# Mutating a nanobody against a Flavobacteriales HPt domain

A lone tyrosine stands among the aliphatic, polar and charged side chains of this helical site. The target was an HPt domain-containing protein from Flavobacteriales, possibly just one domain of it, and the binder was a nanobody. All structures and effects here came from a model's predictions, with nothing measured.

Target sequence: MSYKHPIDTTFISEQIGDSPEIIVEMSVVFLEVLREYQQSIKEGINSRDFASILLHAHKIKPSLSMFGLKGILEFVIEIEKAAHLEKDIINVLEFSNKVEAELPLIYHQVEEIIDRNS

Starting nanobody: EVQLVESGGGLVQTGDSLRLSCAASGSLFDVLSVAWFRQAPGKQRELVARVFFFDAIYYADFAKVRFTISRDTAKQTVYLQMSSLRPEDTAVYYCAVLRLSGRYWGQGTQVTVSS

This is the structural model for those sequences.
Amino acid sequence: MSYKHPIDTTFISEQIGDSPEIIVEMSVVFLEVLREYQQSIKEGINSRDFASILLHAHKIKPSLSMFGLKGILEFVIEIEKAAHLEKDIINVLEFSNKVEAELPLIYHQVEEIIDRNS
Amino acid sequence: EVQLVESGGGLVQTGDSLRLSCAASGSLFDVLSVAWFRQAPGKQRELVARVFFFDAIYYADFAKVRFTISRDTAKQTVYLQMSSLRPEDTAVYYCAVLRLSGRYWGQGTQVTVSS
Repeated sequence: MSYKHPIDTTFISEQIGDSPEIIVEMSVVFLEVLREYQQSIKEGINSRDFASILLHAHKIKPSLSMFGLKGILEFVIEIEKAAHLEKDIINVLEFSNKVEAELPLIYHQVEEIIDRNS
Repeated sequence: EVQLVESGGGLVQTGDSLRLSCAASGSLFDVLSVAWFRQAPGKQRELVARVFFFDAIYYADFAKVRFTISRDTAKQTVYLQMSSLRPEDTAVYYCAVLRLSGRYWGQGTQVTVSS
């Protein structure tokens, strides 16, 4: 089965370490980083705190890149632009909803990686 | 450390429904996901469903239509509602949680579906 946004752990294996333990540790941390992102973006949107939205959209980018999630990274870059340049809550909502729609399958893929390496 | 207690298994007939429960004793503060797995005799353990933070849910293909995972956050309990049961669903069903420290498993509850 192929995923619309497949996770790629090649960067981790080549640049950090290829042991199952390292991959599991990085993957579990990624789930927590994604939880923090979801919570913080929701709170920022609810309070119209564009500085917080920008901060947390910016903060998640290295993790998305590390796991090869380029399509999701593109949505997050649009959130950054909407929050920073335009203070455009409509576009913030549009792109944050695109990320949210993909997260259940991303979480599942991370869990598959953890299971395979445990 | 989390202790998980599954309940609700038993012997039922084809077409019956069952609801399995997974209650956590101890802290669930850092739980990232809860899942149901099953293992039939002589088979590998397989995923049934997962629920993640913010109620994101994933179902295995065989479970999408007939099974429903849900949670009661006040009771720290996760449920698996199984309907239209078939002999092929006969297995030990396990609850599992994922924490930052790793995955923890319950002891399992037997479900047996007679033809």

Numbering runs sequentially along each chain, without an antibody scheme. Each candidate was made from, and compared with, the best design so far.

## 1. Positions 52 and 56

The mutant with leucine in place of Phe52 and aspartate in place of Ala56, both in CDR2, showed diminished predicted binding. Phe52 had lain against the target's Tyr107, His108 and Glu111, and leucine no longer reached His108. Aspartate kept alanine's contact with target Pro104 but lost Tyr107. Either mutation could have been responsible, and both were dropped.

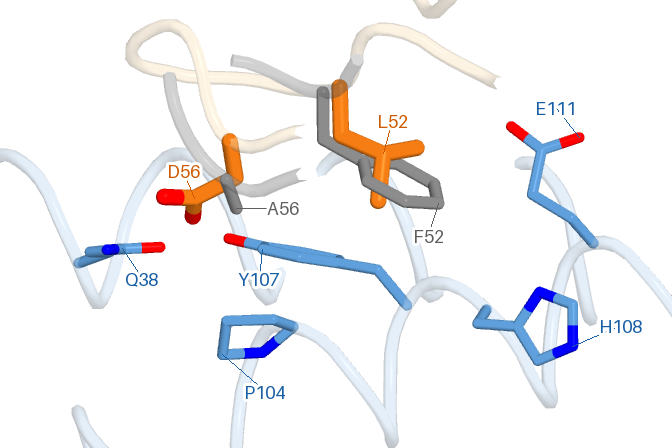
Leucine in place of Phe52 and aspartate in place of Ala56, with old side chains gray, new ones orange and the target's Pro104, Tyr107, His108 and Glu111 blue. Each close-up shows one of several predicted models, with close polar atoms joined by dashes; only those that persist from model to model count as bonds in the text.

## 2. Position 53

With leucine in place of Phe53, predicted binding was severely impaired, and no reliable complex emerged. This CDR2 ring had spanned the target's Leu31, Leu34, Arg35 and Tyr107. Leucine is also hydrophobic, so the missing ingredient was probably the ring's reach and flat face. Phe53 stayed.

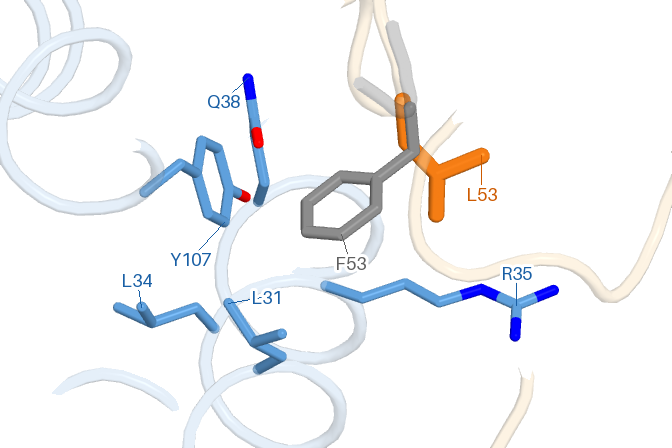
Leucine in place of Phe53, near target Leu31, Leu34, Arg35 and Tyr107.

## 3. Positions 31 and 56

Alanine in place of Val31 and serine in place of Ala56 were expected to strengthen the complex. In CDR1, position 31 gave up a faint touch on target Arg35. Serine rested on target Tyr107 but left Pro104, and the binder's Arg103 settled against target Glu111. These modest shifts did not clearly explain the gain, but the pair was carried forward.

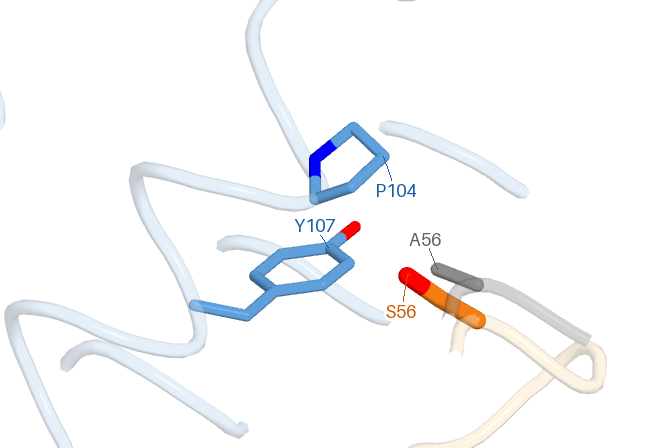
Serine in place of Ala56, beside target Pro104 and Tyr107.

## 4. Positions 32 and 99

With methionine in place of Leu32 and glycine in place of Arg99, the binder was predicted to hold the target far less avidly. Methionine added target Val28 to leucine's partners, Leu31 and Glu32, while glycine lost a marginal CDR3 contact with Val28. The binder's Phe53 also slipped off target Leu31. Two more flexible residues may have loosened the loops, and neither was kept.

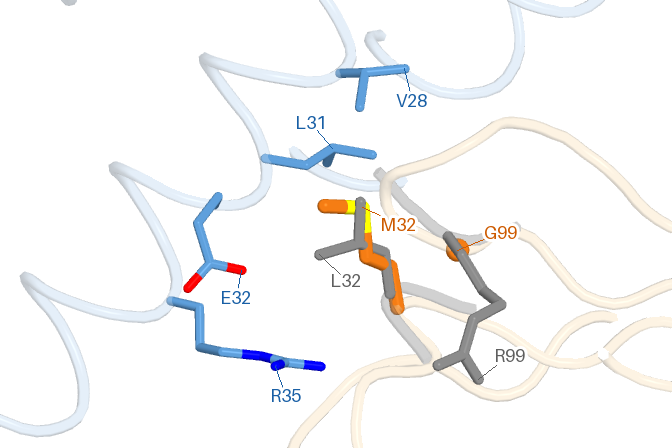
Methionine in place of Leu32 and glycine in place of Arg99, near target Val28, Leu31 and Glu32.

## 5. Positions 100 and 103

The CDR3 mutant with isoleucine in place of Leu100 and serine in place of Arg103 had greatly diminished predicted binding and no dependable placement. Leu100 had covered the target's Val28 and Glu32, and Arg103 had formed salt bridges to its Glu111 and Asp115. Short, neutral serine cannot replace those bridges, making it the likelier cause. The pair was discarded.

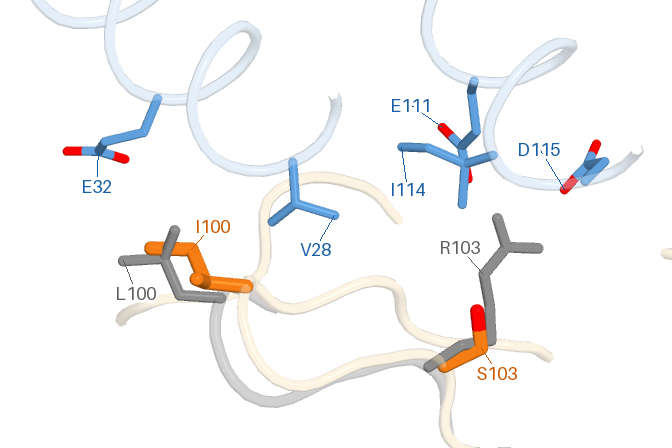
Isoleucine in place of Leu100 and serine in place of Arg103, laid onto the earlier pose near target Val28, Glu32, Glu111 and Asp115.

## 6. Positions 32 and 58

Under methionine in place of Leu32 and histidine in place of Tyr58, modelled binding was badly impaired, with no trustworthy pose. Tyr58 in CDR2 had leaned on the target's Leu105 and His108, which a smaller, more polar ring might cover poorly. Methionine had now featured in two large losses, though never alone. Neither mutation was retained.

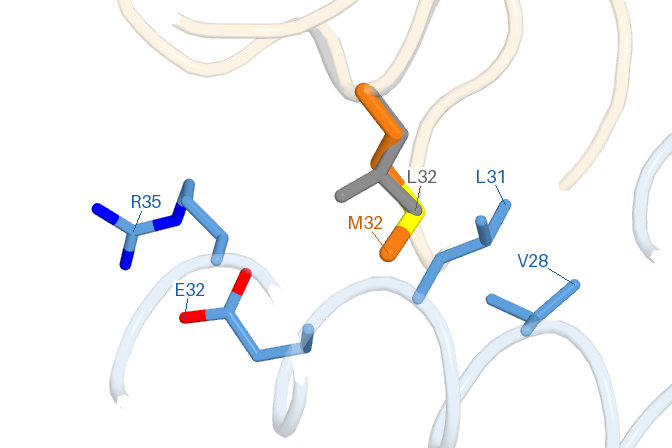
Methionine in place of Leu32, near target Val28, Leu31, Glu32 and Arg35.

## 7. Position 32

Phenylalanine in place of Leu32 was expected to strengthen the complex. The ring kept the target's Leu31 and Glu32 and added Val28 and Arg35, while the backbone at binder Asp30 and Ala31 gained hydrogen bonds to Arg35. A broad, rigid side chain seemed to seat CDR1 better, despite some packing lost by the binder's Phe53, Leu100 and Arg103. This became the best design so far.

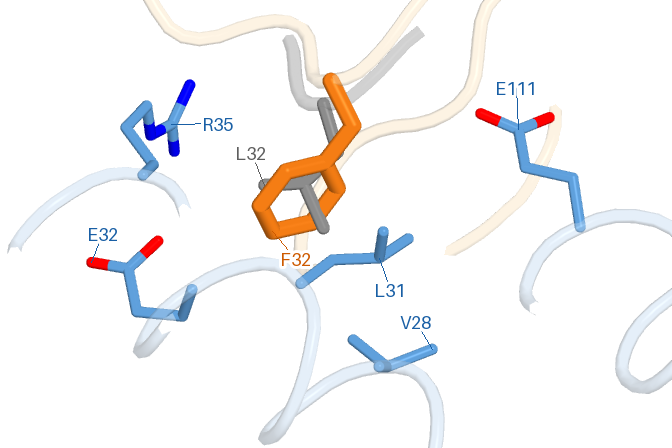
Phenylalanine in place of Leu32, among target Val28, Leu31, Glu32 and Arg35.

## 8. Positions 28 and 56

With isoleucine in place of Leu28 and valine in place of Ser56, the model suggested far less avid binding. CDR1 position 28 had no lasting target contact either way. Valine added target Tyr107 to Pro104, but hydrogen bonds from binder Ala31 to target Arg35 and from binder Arg50 to target His108 vanished. Either branched side chain might have shifted its loop, and both were dropped.

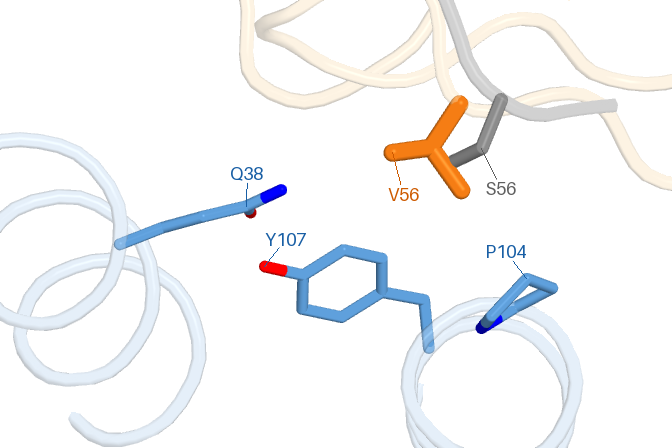
Valine in place of Ser56, beside target Pro104 and Tyr107.

## 9. Positions 54 and 57

The CDR2 mutant with aspartate in place of Phe54 and threonine in place of Ile57 showed enhanced predicted binding. Phe54 had rested on the target's Arg35, Gln38 and Gln39, a polar patch, where aspartate instead hydrogen-bonded to Gln38. Threonine grazed target Pro104, whereas isoleucine had made no consistent contact.

The neighbouring rings moved too: binder Phe32 traded target Val28 and Glu32 for Tyr107, Phe52 traded Glu111 for Pro104, and Phe53 gained Gln38. Credit could not be divided, and both mutations were carried forward.

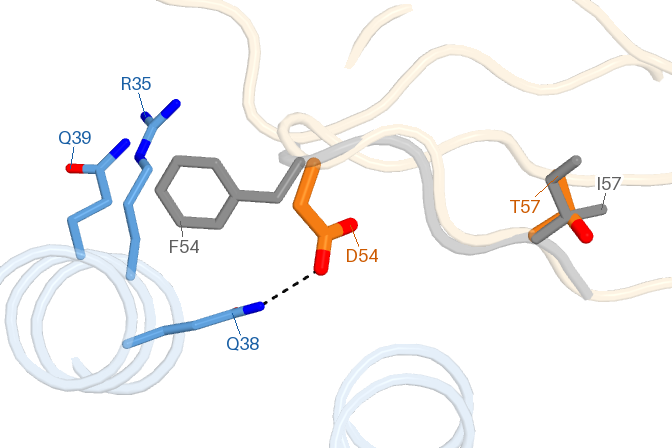
Aspartate in place of Phe54 and threonine in place of Ile57, with target Arg35, Gln38 and Gln39.

## 10. Positions 30 and 32

Predicted binding under methionine in place of Asp30 and tryptophan in place of Phe32 was impaired. Tryptophan met the same target residues as phenylalanine: Leu31, Arg35 and Tyr107. Position 30 lost its backbone hydrogen bond to Arg35, and binder Phe53 left target Gln38. Extra bulk or the lost negative charge could have displaced CDR1, and the pair was set aside.

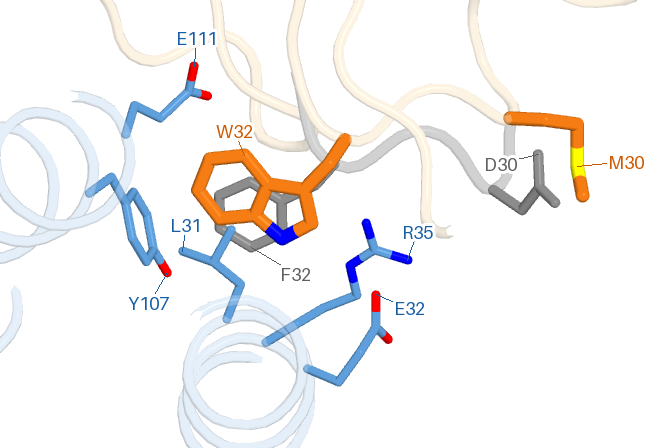
Methionine in place of Asp30 and tryptophan in place of Phe32, near target Leu31, Arg35 and Tyr107.

## 11. Position 31

Tyrosine in place of Ala31 was expected to leave the complex about as stable as before. The ring only brushed target Arg35, and the backbone bonds to it from binder positions 30 and 31 disappeared. Those bonds were apparently dispensable here. With nothing gained, alanine stayed.

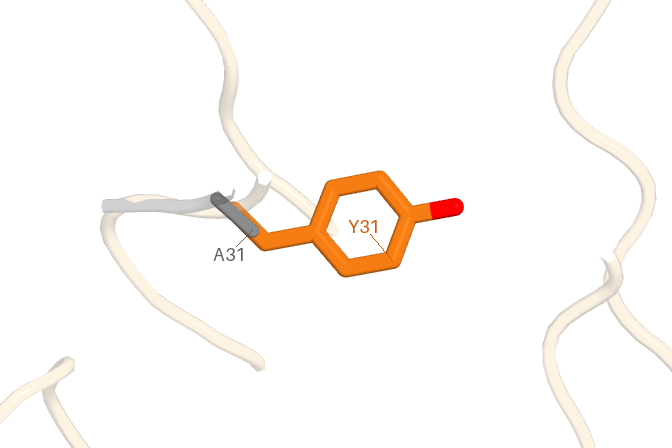
Tyrosine in place of Ala31, with no target residue close enough to draw.

## 12. Positions 34 and 103

With threonine in place of Val34 and glutamine in place of Arg103, the binder looked likely to bind far less avidly, and it could not be placed with confidence. Val34 had no regular target contact, though it may have supported the fold. Glutamine lacks the charge that had paired with the target's Glu111 and Asp115. Both mutations were dropped.

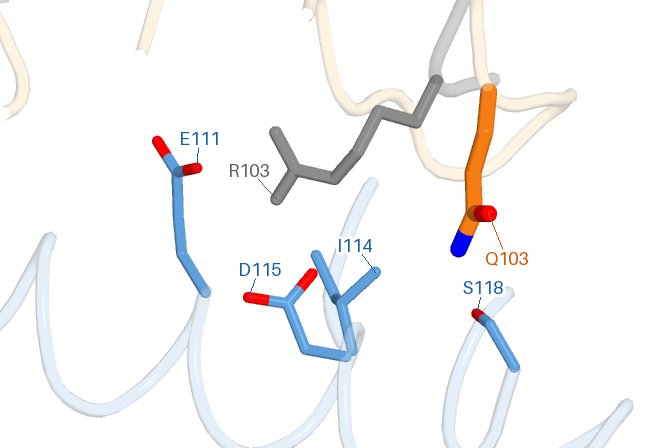
Glutamine in place of Arg103, laid onto the earlier pose near target Glu111 and Asp115.

## 13. Position 103

The mutant with glycine in place of Arg103 had sharply diminished predicted binding and no credible pose. This lone mutation removed the side chain bridging the target's Glu111 and Asp115, although added backbone flexibility could also have hurt. Arginine was retained.

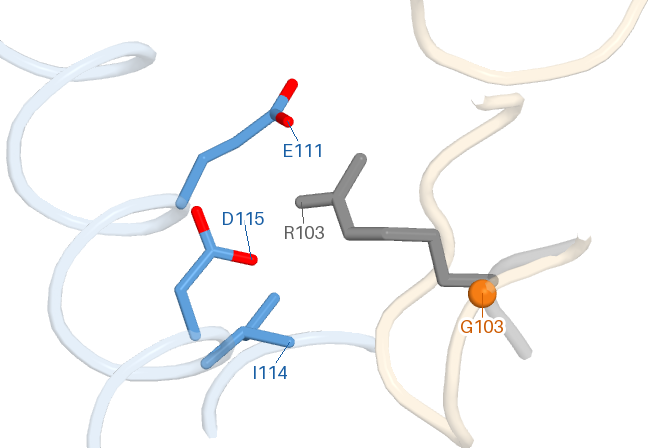
Glycine in place of Arg103, laid onto the earlier pose near target Glu111, Ile114 and Asp115.

## 14. Positions 32 and 33

Under isoleucine in place of Phe32 and histidine in place of Ser33, predicted binding was heavily impaired, leaving the pose uncertain. The ring had joined the target's Leu31, Arg35 and Tyr107, and Ser33 in CDR1 had hydrogen-bonded to its Glu111. Isoleucine may have covered too little, or histidine taken too much room. Neither was kept.

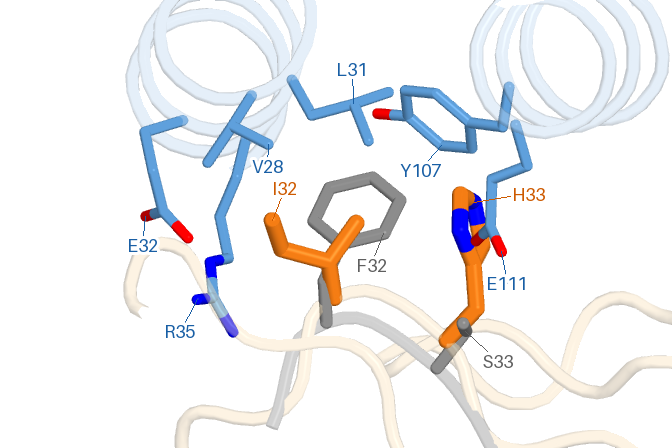
Isoleucine in place of Phe32 and histidine in place of Ser33, laid onto the earlier pose near target Leu31, Arg35, Tyr107 and Glu111.

## 15. Position 32

Valine in place of Phe32 was expected to weaken the complex greatly. It held onto target Leu31 but reached neither Arg35 nor Tyr107, and new contacts from binder Leu100 to target Val28 and Glu32 did not compensate. The position seemed to need size as well as hydrophobicity, so phenylalanine remained.

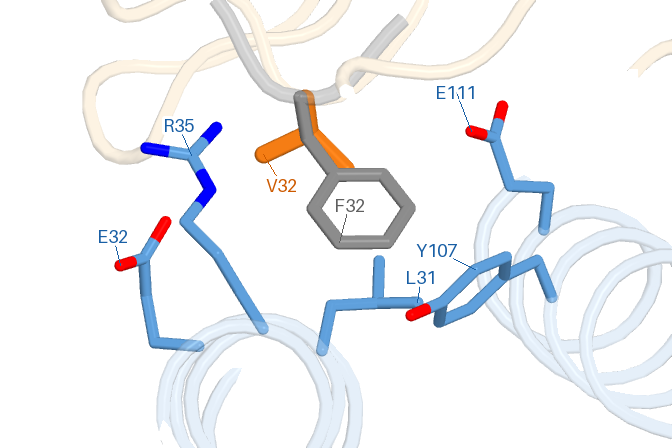
Valine in place of Phe32, near target Leu31, Arg35 and Tyr107.

## 16. Positions 33 and 103

With arginine in place of Ser33 and lysine in place of Arg103, far less avid binding was predicted. Arg33 replaced serine's hydrogen bond to target Glu111 with a salt bridge and touched Leu31, but Lys103 bridged only target Asp115. Binder Phe32 also lost target Tyr107. Crowding at 33 or lysine's narrower charged tip could explain this, and the pair was dropped.

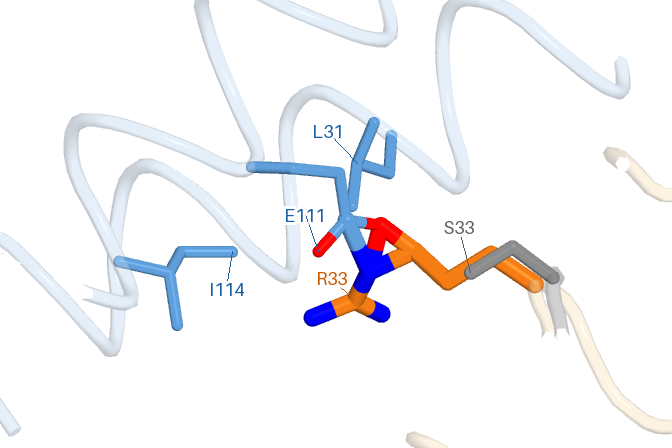
Arginine in place of Ser33, near target Leu31 and Glu111.

## 17. Position 50

The mutant with leucine in place of Arg50 showed greatly diminished predicted binding, without a reliable pose. This CDR2 arginine had hydrogen-bonded to target His108, lain against it and Glu111, and formed salt bridges with Glu111 and Asp115. Leucine can supply none of those polar bonds, which probably explained the loss. Arg50 stayed.

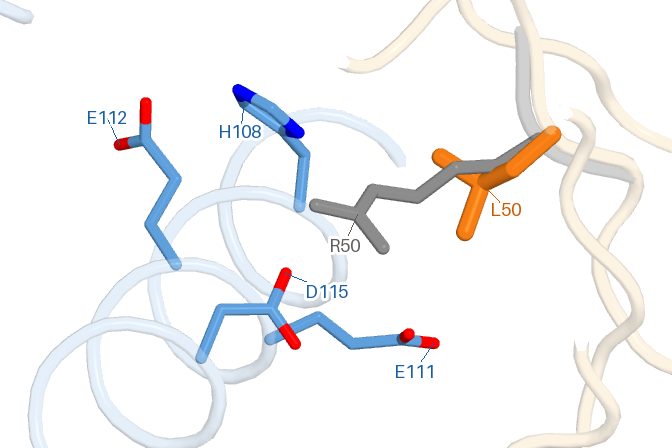
Leucine in place of Arg50, laid onto the earlier pose near target His108, Glu111 and Asp115.

## 18. Position 103

Under glutamine in place of Arg103 alone, modelled binding was severely impaired, and no convincing complex formed. Candidate 12 therefore had not needed its second mutation to fall so far. A long, polar side chain without charge was apparently inadequate opposite the target's Glu111 and Asp115, and arginine was kept.

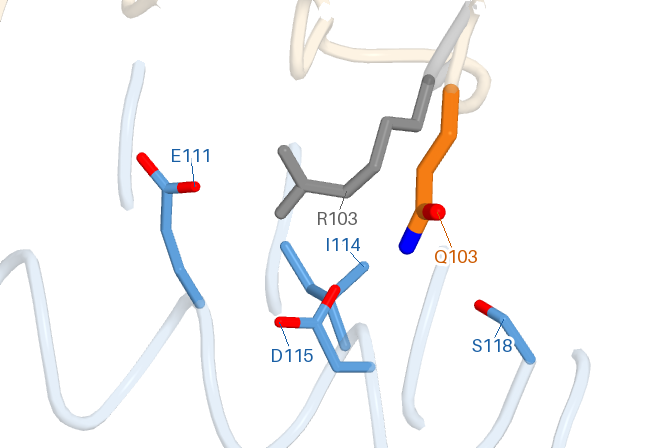
Glutamine in place of Arg103, laid onto the earlier pose beside target Glu111, Ile114 and Asp115.

## 19. Position 56

Aspartate in place of Ser56 was expected to weaken the complex greatly and was not adopted. Both residues touched target Pro104, so the contacts offered no explanation. Placing a charge against a nonpolar ring may have been costly, which would also fit candidate 1.

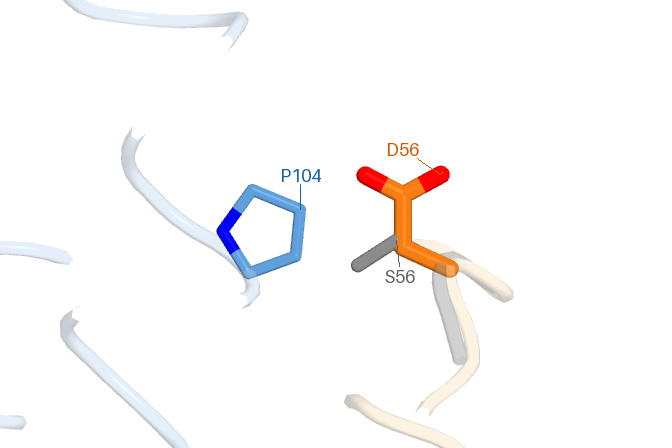
Aspartate in place of Ser56, beside target Pro104.

## What the predictions favored

Candidate 9 was the best overall, with a confidently modelled interface and far better predicted binding than the start. It carried Ala31, Phe32, Asp54, Ser56 and Thr57.

Final nanobody: EVQLVESGGGLVQTGDSLRLSCAASGSLFDAFSVAWFRQAPGKQRELVARVFFDDSTYYADFAKVRFTISRDTAKQTVYLQMSSLRPEDTAVYYCAVLRLSGRYWGQGTQVTVSS

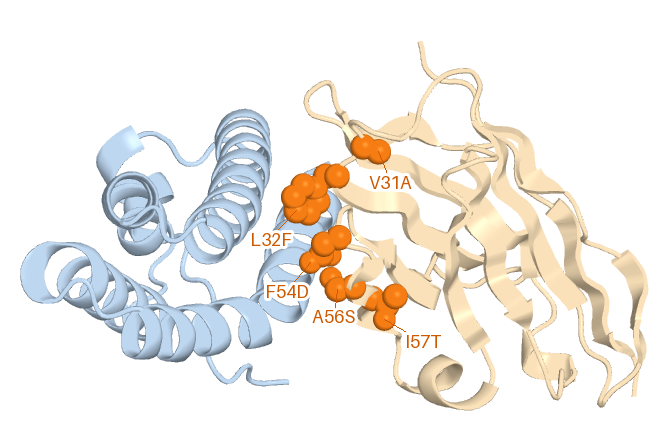
The final complex, with the target pale blue, the binder pale orange and side chains that differ from the start as orange spheres.

The predictions favored two binder arginines, at 50 and 103, facing the target's Glu111 and Asp115, with Ser33 also bonding to Glu111. They favored phenylalanine at binder positions 32 and 53, both against target Arg35 and Tyr107. The binder's Phe52 and Tyr58 extended the aromatic cover across target Pro104, Leu105 and His108, though neither was mutated alone.

At the edge, the favored residues were smaller: aspartate at binder position 54 beside target Gln38, and neutral serine at 56 beside target Pro104, each introduced as part of a pair. Binder position 31 tolerated either alanine or tyrosine.

The clearest things to avoid, by these predictions, were removing either arginine's charge, exchanging the ring at 32 or 53 for a smaller aliphatic side chain, and putting aspartate at 56.